Binder mutations and predicted affinity for a Myxococcus DUF1902 protein

The target is a DUF1902 domain-containing protein from Myxococcus.

Target sequence: MSTPNRSSLVHLSLQRALLGAIPSRLRAVTVRFDDTKVHFEAFFDGAIRDEDRETMSEVETELIADFPDDHEISHELIRLDPPALIPKDRAWVYYRQES

Starting binder sequence: MSREEYRRERRRIWELAYELYEEFGDDPEAVMSEIEELAESSGSEEARQILENLKNNRGALEVFEDPEDAVLYLLLVLAEIMLRIEREQ

Predicted complex (target, then binder):
Amino acid sequence: MSTPNRSSLVHLSLQRALLGAIPSRLRAVTVRFDDTKVHFEAFFDGAIRDEDRETMSEVETELIADFPDDHEISHELIRLDPPALIPKDRAWVYYRQES
Amino acid sequence: MSREEYRRERRRIWELAYELYEEFGDDPEAVMSEIEELAESSGSEEARQILENLKNNRGALEVFEDPEDAVLYLLLVLAEIMLRIEREQ
């Protein structure tokens, strides 16, 4: 098995960090990254709760653990109620099935 | 948990995933079957939640251009479940 490239590593690390941390209110997680920075955005259906802030901070901490100390890892929580569309100009890591 | 403890745990998960690759090879269906069997039989709420998240995000596998990365993702999921069950005894 070959070593994952940068993009694959970022996606693998974030998808794994999200496991067990996805509430029904979470609509999507998107990611942007460069050689030393990873930033993810979590889009919520409805008001963002203190519980959501705590959970996503834990996701960030787990993501930090997969990268060297010189990386800057950050996140942002965004309220975006349906039927508003999730921005398409970002790489998606998680997308809730919406009916 | 300290940053060093998180890094040690993440390293264990990655190492276990690579060891599991020796067992399962390039067979994502076999890995997925093992994930389902282990999570459902364990009695672990955390493991069941991980399985539910995986099922609800099936499109995540389509983001990987290299099929080996998709298999590696599933192996990381399996490794995570195994280690969480181990901690719960």

Every structure and every effect on binding described here comes from calculation, with no experiment behind it.

1. The binder mutation F64Q is predicted to bind better. In the starting design, this loop phenylalanine rests against target H11, L12 and Q15. Glutamine trades that packing for a hydrogen bond to target Q15, and elsewhere binder N53 and D69 gain contacts with target G20 and L12, respectively. An amide can both donate and accept hydrogen bonds, so it may suit the target's glutamine better than a nonpolar ring does. This variant becomes the parent sequence, on which further mutations are made.

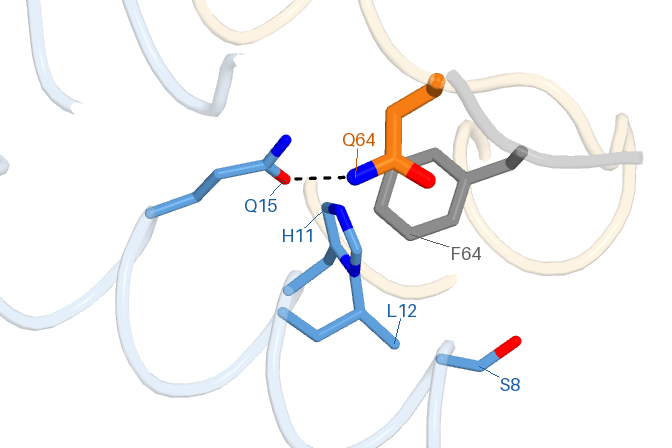
F64Q, with the old side chain in gray, the new one in orange, and target S8, H11, L12 and Q15 in blue. Each close-up shows one of several predicted models, with close polar atoms joined by dashes; the text goes by what most predictions agree on, which may be fewer bonds.

2. With G59R, E62D and L76Y together, predicted affinity falls steeply. In the parent, binder loop residue G59 grazes target V93 and Y94, binder E62 grazes target Y95, and binder L76 in helix 4 just reaches target L12. The variant cannot be placed reliably on the target, so its contacts are unknown. The bulkier arginine or tyrosine may not fit, but no single mutation can be blamed. The parent is kept.

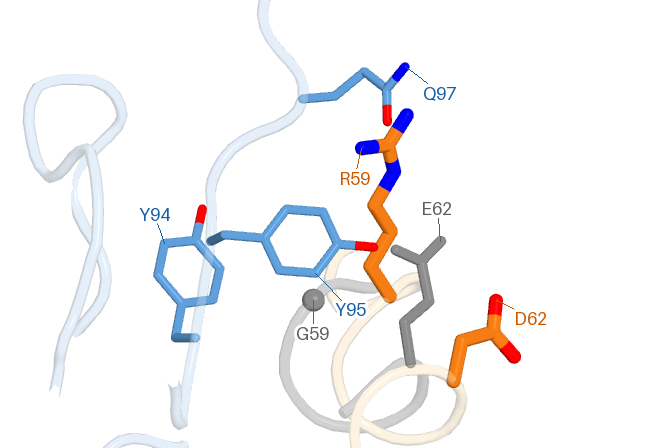
G59R and E62D, with the variant superimposed on the parent's pose, near target Y94, Y95 and Q97.

3. L72F is disfavored by the calculation. From binder helix 4, leucine touches both M1 and L12 of the target, whereas phenylalanine keeps only M1. Binder R10 also loses target A65, and binder N53 loses target G20. Both side chains are hydrophobic, so the likely difference is shape: a flat ring seems to fit here less well than a branched chain. Leucine stays.

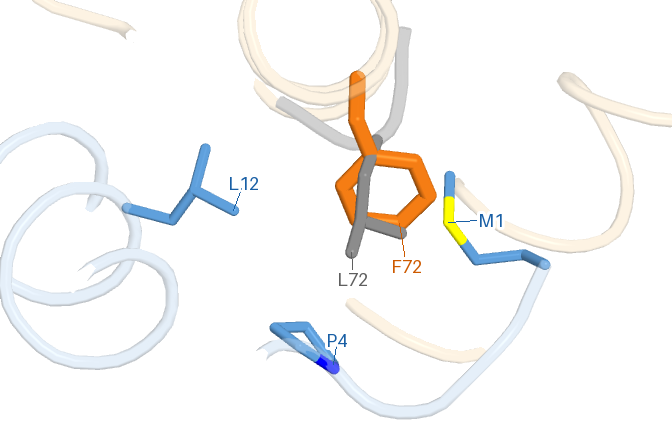
L72F beside target M1, P4 and L12.

4. E80D leaves predicted affinity about the same. At this site in binder helix 4, either acid lies against target R16 and forms a salt bridge with it, and the variant adds a contact between binder Q64 and target L12. In this pose, the flexible arginine can apparently reach a carboxylate on a side chain one carbon shorter. The mutation is not adopted.

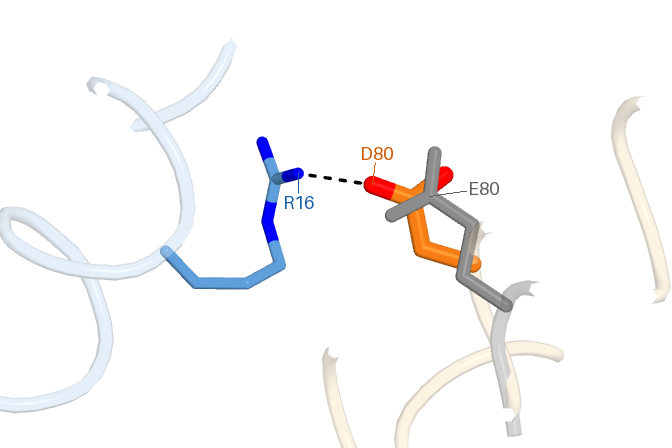
E80D beside target R16.

5. Y73N is predicted to bind far worse. The tyrosine, in binder helix 4, lies against target L12 and Q15. With asparagine, no dependable binding arrangement emerges. A short polar side chain offers little nonpolar surface, which suggests that the interface relies on hydrophobic packing at this position. The parent sequence is unchanged.

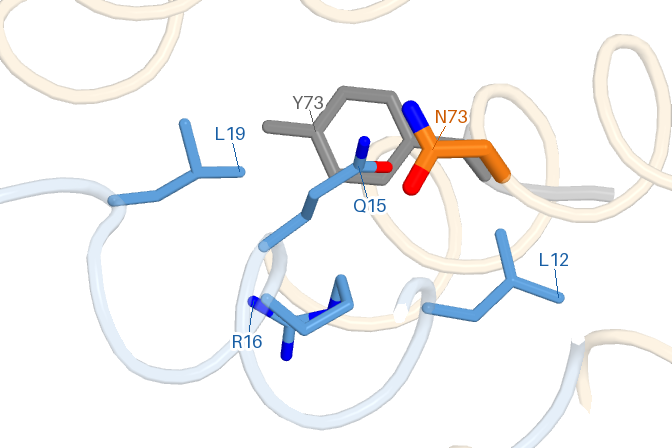
Y73N with target L12, Q15, R16 and L19.

6. Q64L is probably disfavored by the calculation. In the binder loop, leucine makes nonpolar contact with target L12 and Q15 but cannot form the glutamine's hydrogen bond to Q15. The result is uncertain, though it agrees with step 1: in this pose, a polar partner for target Q15 seems more useful than added packing. Glutamine is retained.

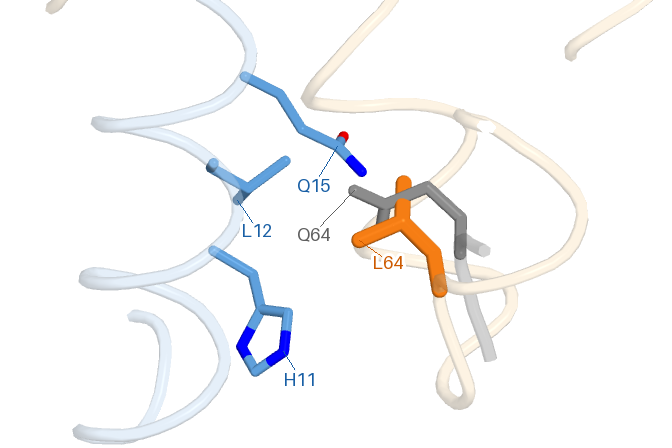
Q64L near target H11, L12 and Q15.

7. The combination of R10V, N57Y and L72F is predicted to bind much worse. In the parent, R10 of binder helix 1 forms a salt bridge with target D66 and leans on target A65 and R16, despite sharing the latter's charge. Binder N57 in helix 3 lightly brushes target L19, I22 and Y94, while binder L72 meets target M1 and L12. The variant has no trustworthy pose. Valine cannot make the salt bridge, and L72F is already unfavorable alone, but each mutation's share is unresolved. None is kept.

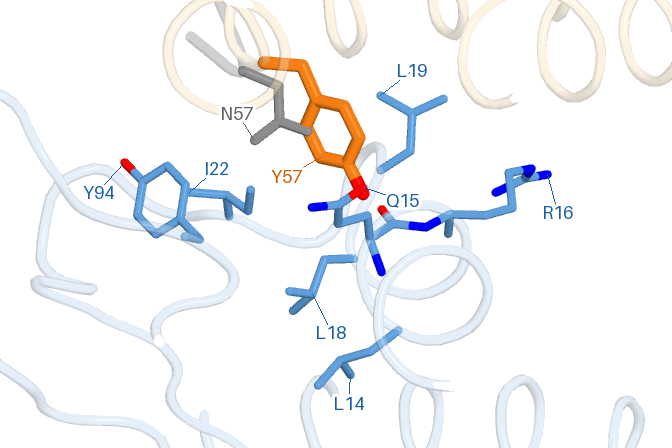
N57Y, with the variant overlaid on the parent's pose, near target L18, L19, I22 and Y94.

8. With Y73L, predicted affinity rises sharply. Where tyrosine meets target L12 and Q15, leucine meets target Q15 and R16, and the binder shifts its position. New contacts join binder Y6 to target A65, binder R7 to target D69, and binder L54 to target L19, while binder E80 loses its salt bridge to target R16. Taken with step 5, this suggests that a smaller side chain helps here provided it remains hydrophobic, perhaps by letting helices 1 and 3 settle against the target. The variant is the new parent sequence.

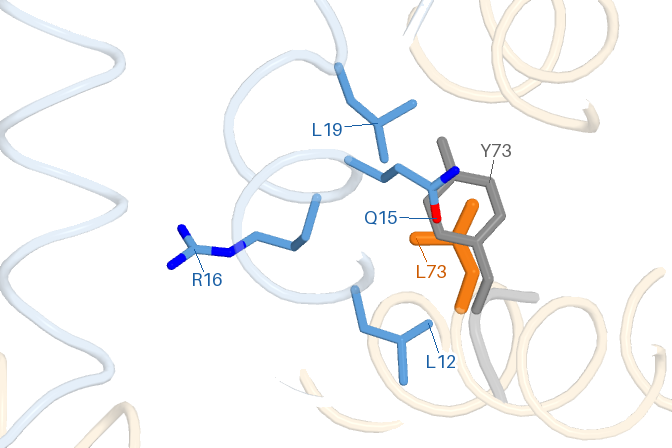
Y73L with target L12, Q15, R16 and L19.

9. N57G makes essentially no difference to predicted binding. In the shifted pose, this asparagine of binder helix 3 rests on target L19 and I22 and hydrogen-bonds to the backbone of target G20. Glycine retains only a glancing contact with L19. The contacts do not explain why that loss costs so little. The parent keeps asparagine.

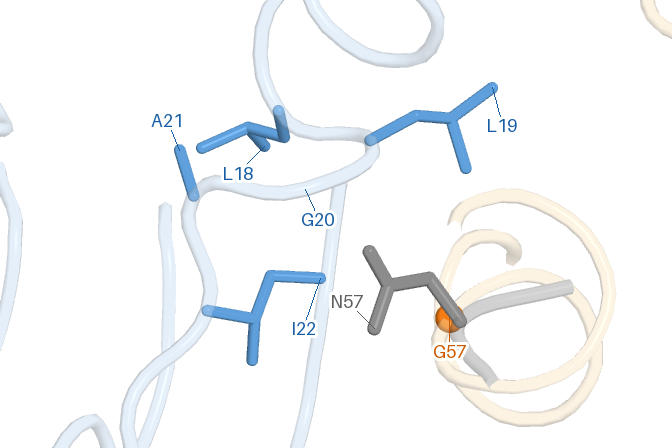
N57G beside target L19, G20 and I22.

10. Y21R, Q49E and G59F together are disfavored by the calculation. These binder positions lie in helix 1, helix 3 and the loop, respectively, and none holds a persistent contact with the target before or after mutation. The interface contacts therefore offer no explanation, and the three effects cannot be separated. All are discarded.

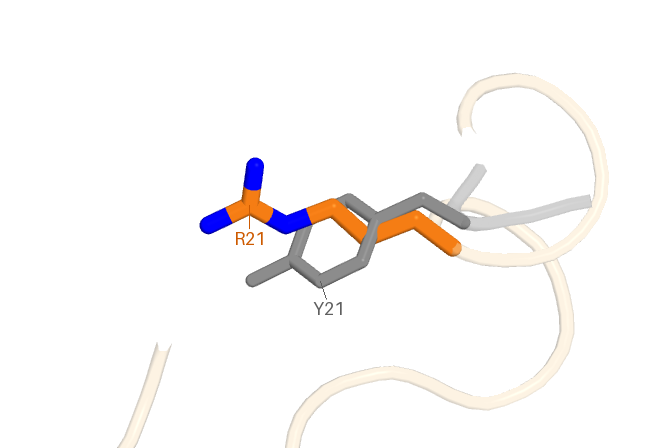
Y21R, with no target residue near enough to show.

11. L20F is predicted to bind worse. Neither side chain at this position in binder helix 1 engages the target consistently. The one change in contacts is a new backbone hydrogen bond between binder A60 and target Y95, which does not account for the decline. An indirect effect through the binder's own packing is possible. Leucine remains.

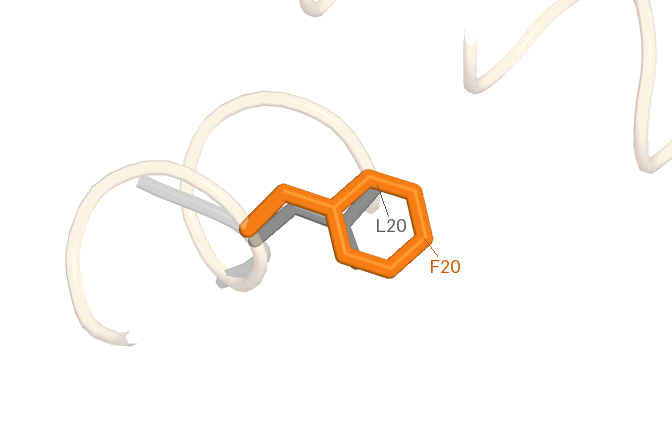
L20F, with no target residue within drawing distance.

12. L54F is strongly disfavored by the calculation. Both residues reach target L19 from binder helix 3, but other contacts rearrange. Binder Y6 moves from target A65 to T61, binder R7 loses its packing against target D69, and binder N57 loses its hydrogen bond to target G20. The backbones of binder A60 and E62 gain hydrogen bonds to target Y95 and Q15, respectively. The larger ring may push the binder out of the fit reached in step 8, and it is not adopted.

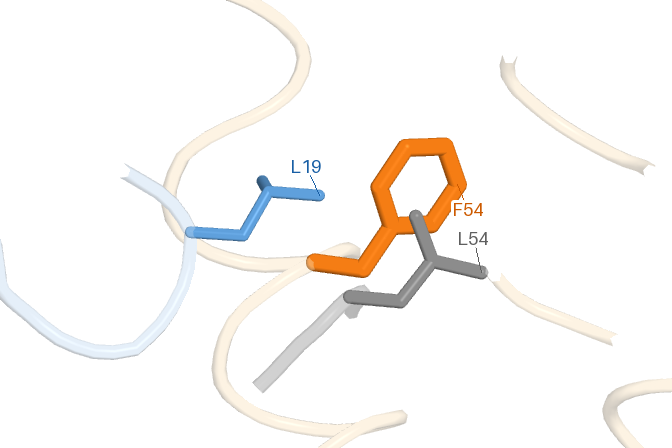
L54F beside target L19.

13. With R3L, Q49E and E62F, predicted affinity rises. Near the start of binder helix 1, arginine has no lasting partner, whereas leucine sits against target I64 and A65. In the binder loop, phenylalanine skims target Q15, V93 and Y94, where glutamate has no stable contact. Binder position 49 stays disengaged. Elsewhere, binder E68 gains target M1, and binder R7 loses its salt bridge to target D69. Covering a nonpolar patch with leucine is a plausible source of the gain, but no variant isolates it. All three mutations enter the parent sequence.

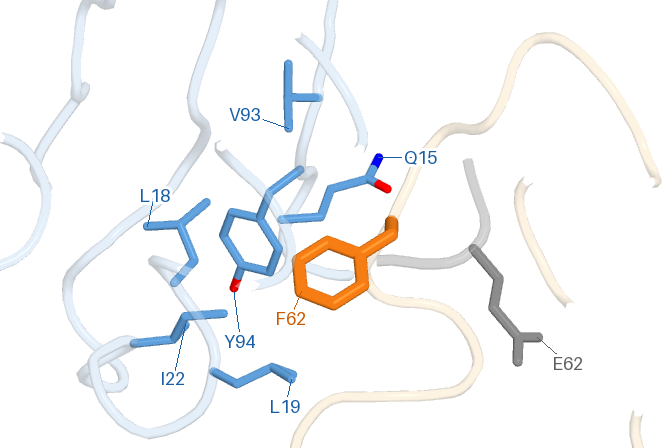
Binder E62F near target Q15, V93 and Y94.

14. The variant carrying N57L, A60Y and E68F is predicted to bind worse. Binder L57 still meets target L19 and I22 but cannot hydrogen-bond to target G20. In the binder loop, Y60 lies against target Y94, replacing alanine's faint contact with target Y95. In binder helix 4, F68 loses the glutamate's contact with target M1. Either loss could contribute, although step 9 suggests that the hydrogen bond alone is dispensable. The parent stands.

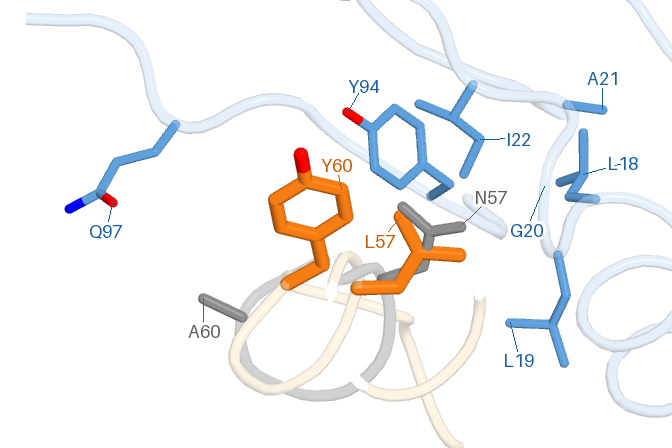
N57L and A60Y with target L19, G20, I22 and Y94.

15. G59F alone is about neutral in the calculation. Neither glycine nor phenylalanine at this binder loop position keeps in contact with the target, so the ring seems tolerated without adding anything. This points toward the other mutations as the cause of the decline in step 10, although the parent has since changed. Glycine is kept.

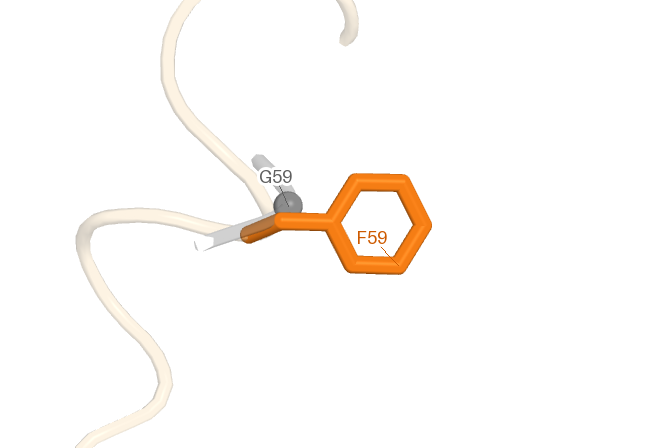
G59F, with no target residue close enough to appear.

16. When N53H, F62N and Q64Y are combined, predicted affinity falls. In binder helix 3, histidine keeps the asparagine's contact with target G20 but loses target L19. Binder N62 gives up the phenylalanine's light contacts, while binder Y64 reaches target Q15, which the parent's glutamine no longer holds. Binder L3 also loses target A65, and binder N57 loses its bond to target G20, as binder A60 gains a backbone bond to target Y95. Reduced nonpolar packing may be responsible, but the mutations' effects are entangled. None is carried forward.

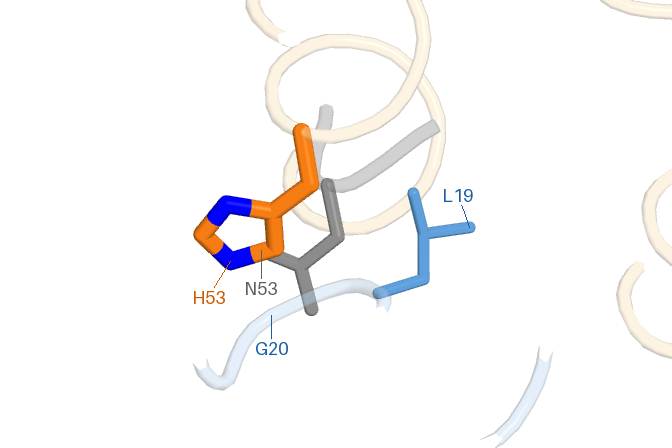
N53H beside target L19 and G20.

17. S33A, N57G and L61A together leave predicted binding roughly level. Binder position 33, in helix 2, has no regular target partner either way, and G57 again only grazes target L19. In the binder loop, A61 preserves the leucine's contact with target Y94 and adds a backbone hydrogen bond to target Y95. Binder D66 replaces binder D69 in bonding to target S8, binder E65 gains target H11, and binder E68 loses target M1. These gains and losses may cancel. The parent is retained.

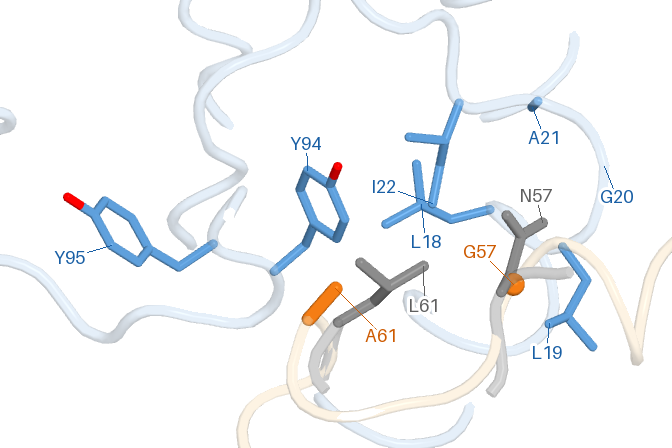
L61A and N57G with target L19, G20, I22, Y94 and Y95.

18. E80D, made on the current parent, is predicted to bind far worse. Binder E80 now has no steady partner, whereas aspartate forms a salt bridge with target R16. Binder A60 gains a backbone bond to target Y95 and binder L73 reaches target L12, but binder N57 loses its bond to target G20 and binder E68 loses target M1. Forming the bridge may draw the binder into a poorer arrangement, though the contacts do not clearly explain so large a drop. The same mutation is neutral in step 4, so its effect depends on the surrounding sequence. Glutamate stays.

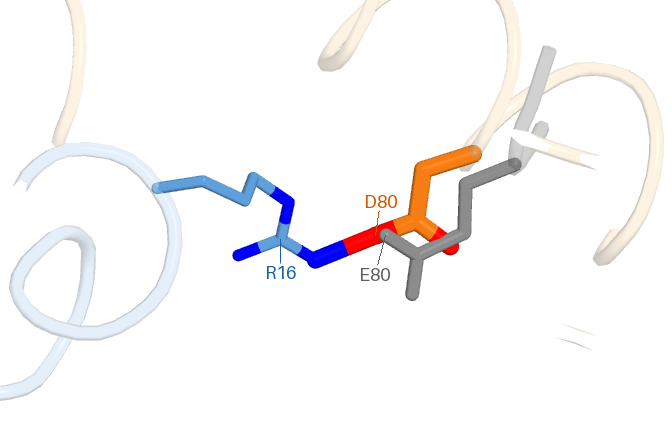
E80D with target R16.

The best design overall comes from step 13. It carries R3L, Q49E, E62F, F64Q and Y73L, has a confidently modelled interface, and is predicted to bind far better than the starting design.

Final binder sequence: MSLEEYRRERRRIWELAYELYEEFGDDPEAVMSEIEELAESSGSEEAREILENLKNNRGALFVQEDPEDAVLLLLLVLAEIMLRIEREQ

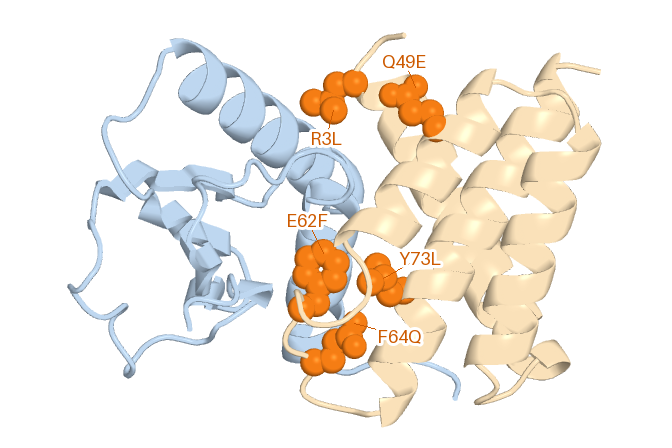
The final complex, with the target in pale blue, the binder in pale orange, and side chains that differ from the start as orange spheres.

The predictions favor medium-sized aliphatic side chains facing the target helix that carries L12, Q15 and R16, and the adjoining L19. Leucine is the preferred residue among those tried at binder positions 54, 72 and 73. Position 73 gives the clearest lesson, since leucine is strongly favored over tyrosine, and tyrosine over the small, polar asparagine.

Binder helix 1 supplies a mixture of nonpolar and polar contacts. Binder L3 covers target I64 and A65, and binder Y6 and R7 also meet A65. Binder R10 forms a salt bridge with target D66, while binder W14 hydrogen-bonds to the same acid and lies across target L9, L12 and S13. The model suggests keeping this chemistry, although none of these positions is varied alone. Elsewhere, binder N53 and N57 sit against target L19 and G20, with position 57 tolerating glycine. Glutamine is favored at binder position 64 in the early pose, but its hydrogen bond does not persist.

The predictions argue against aromatic rings at binder positions 54, 72 and 73, asparagine at 73, phenylalanine at 20 and, in the final background, aspartate at 80. They also caution against judging a mutation by one added interaction, since a new salt bridge to target R16 or a backbone bond to target Y95 can accompany a fall in predicted affinity.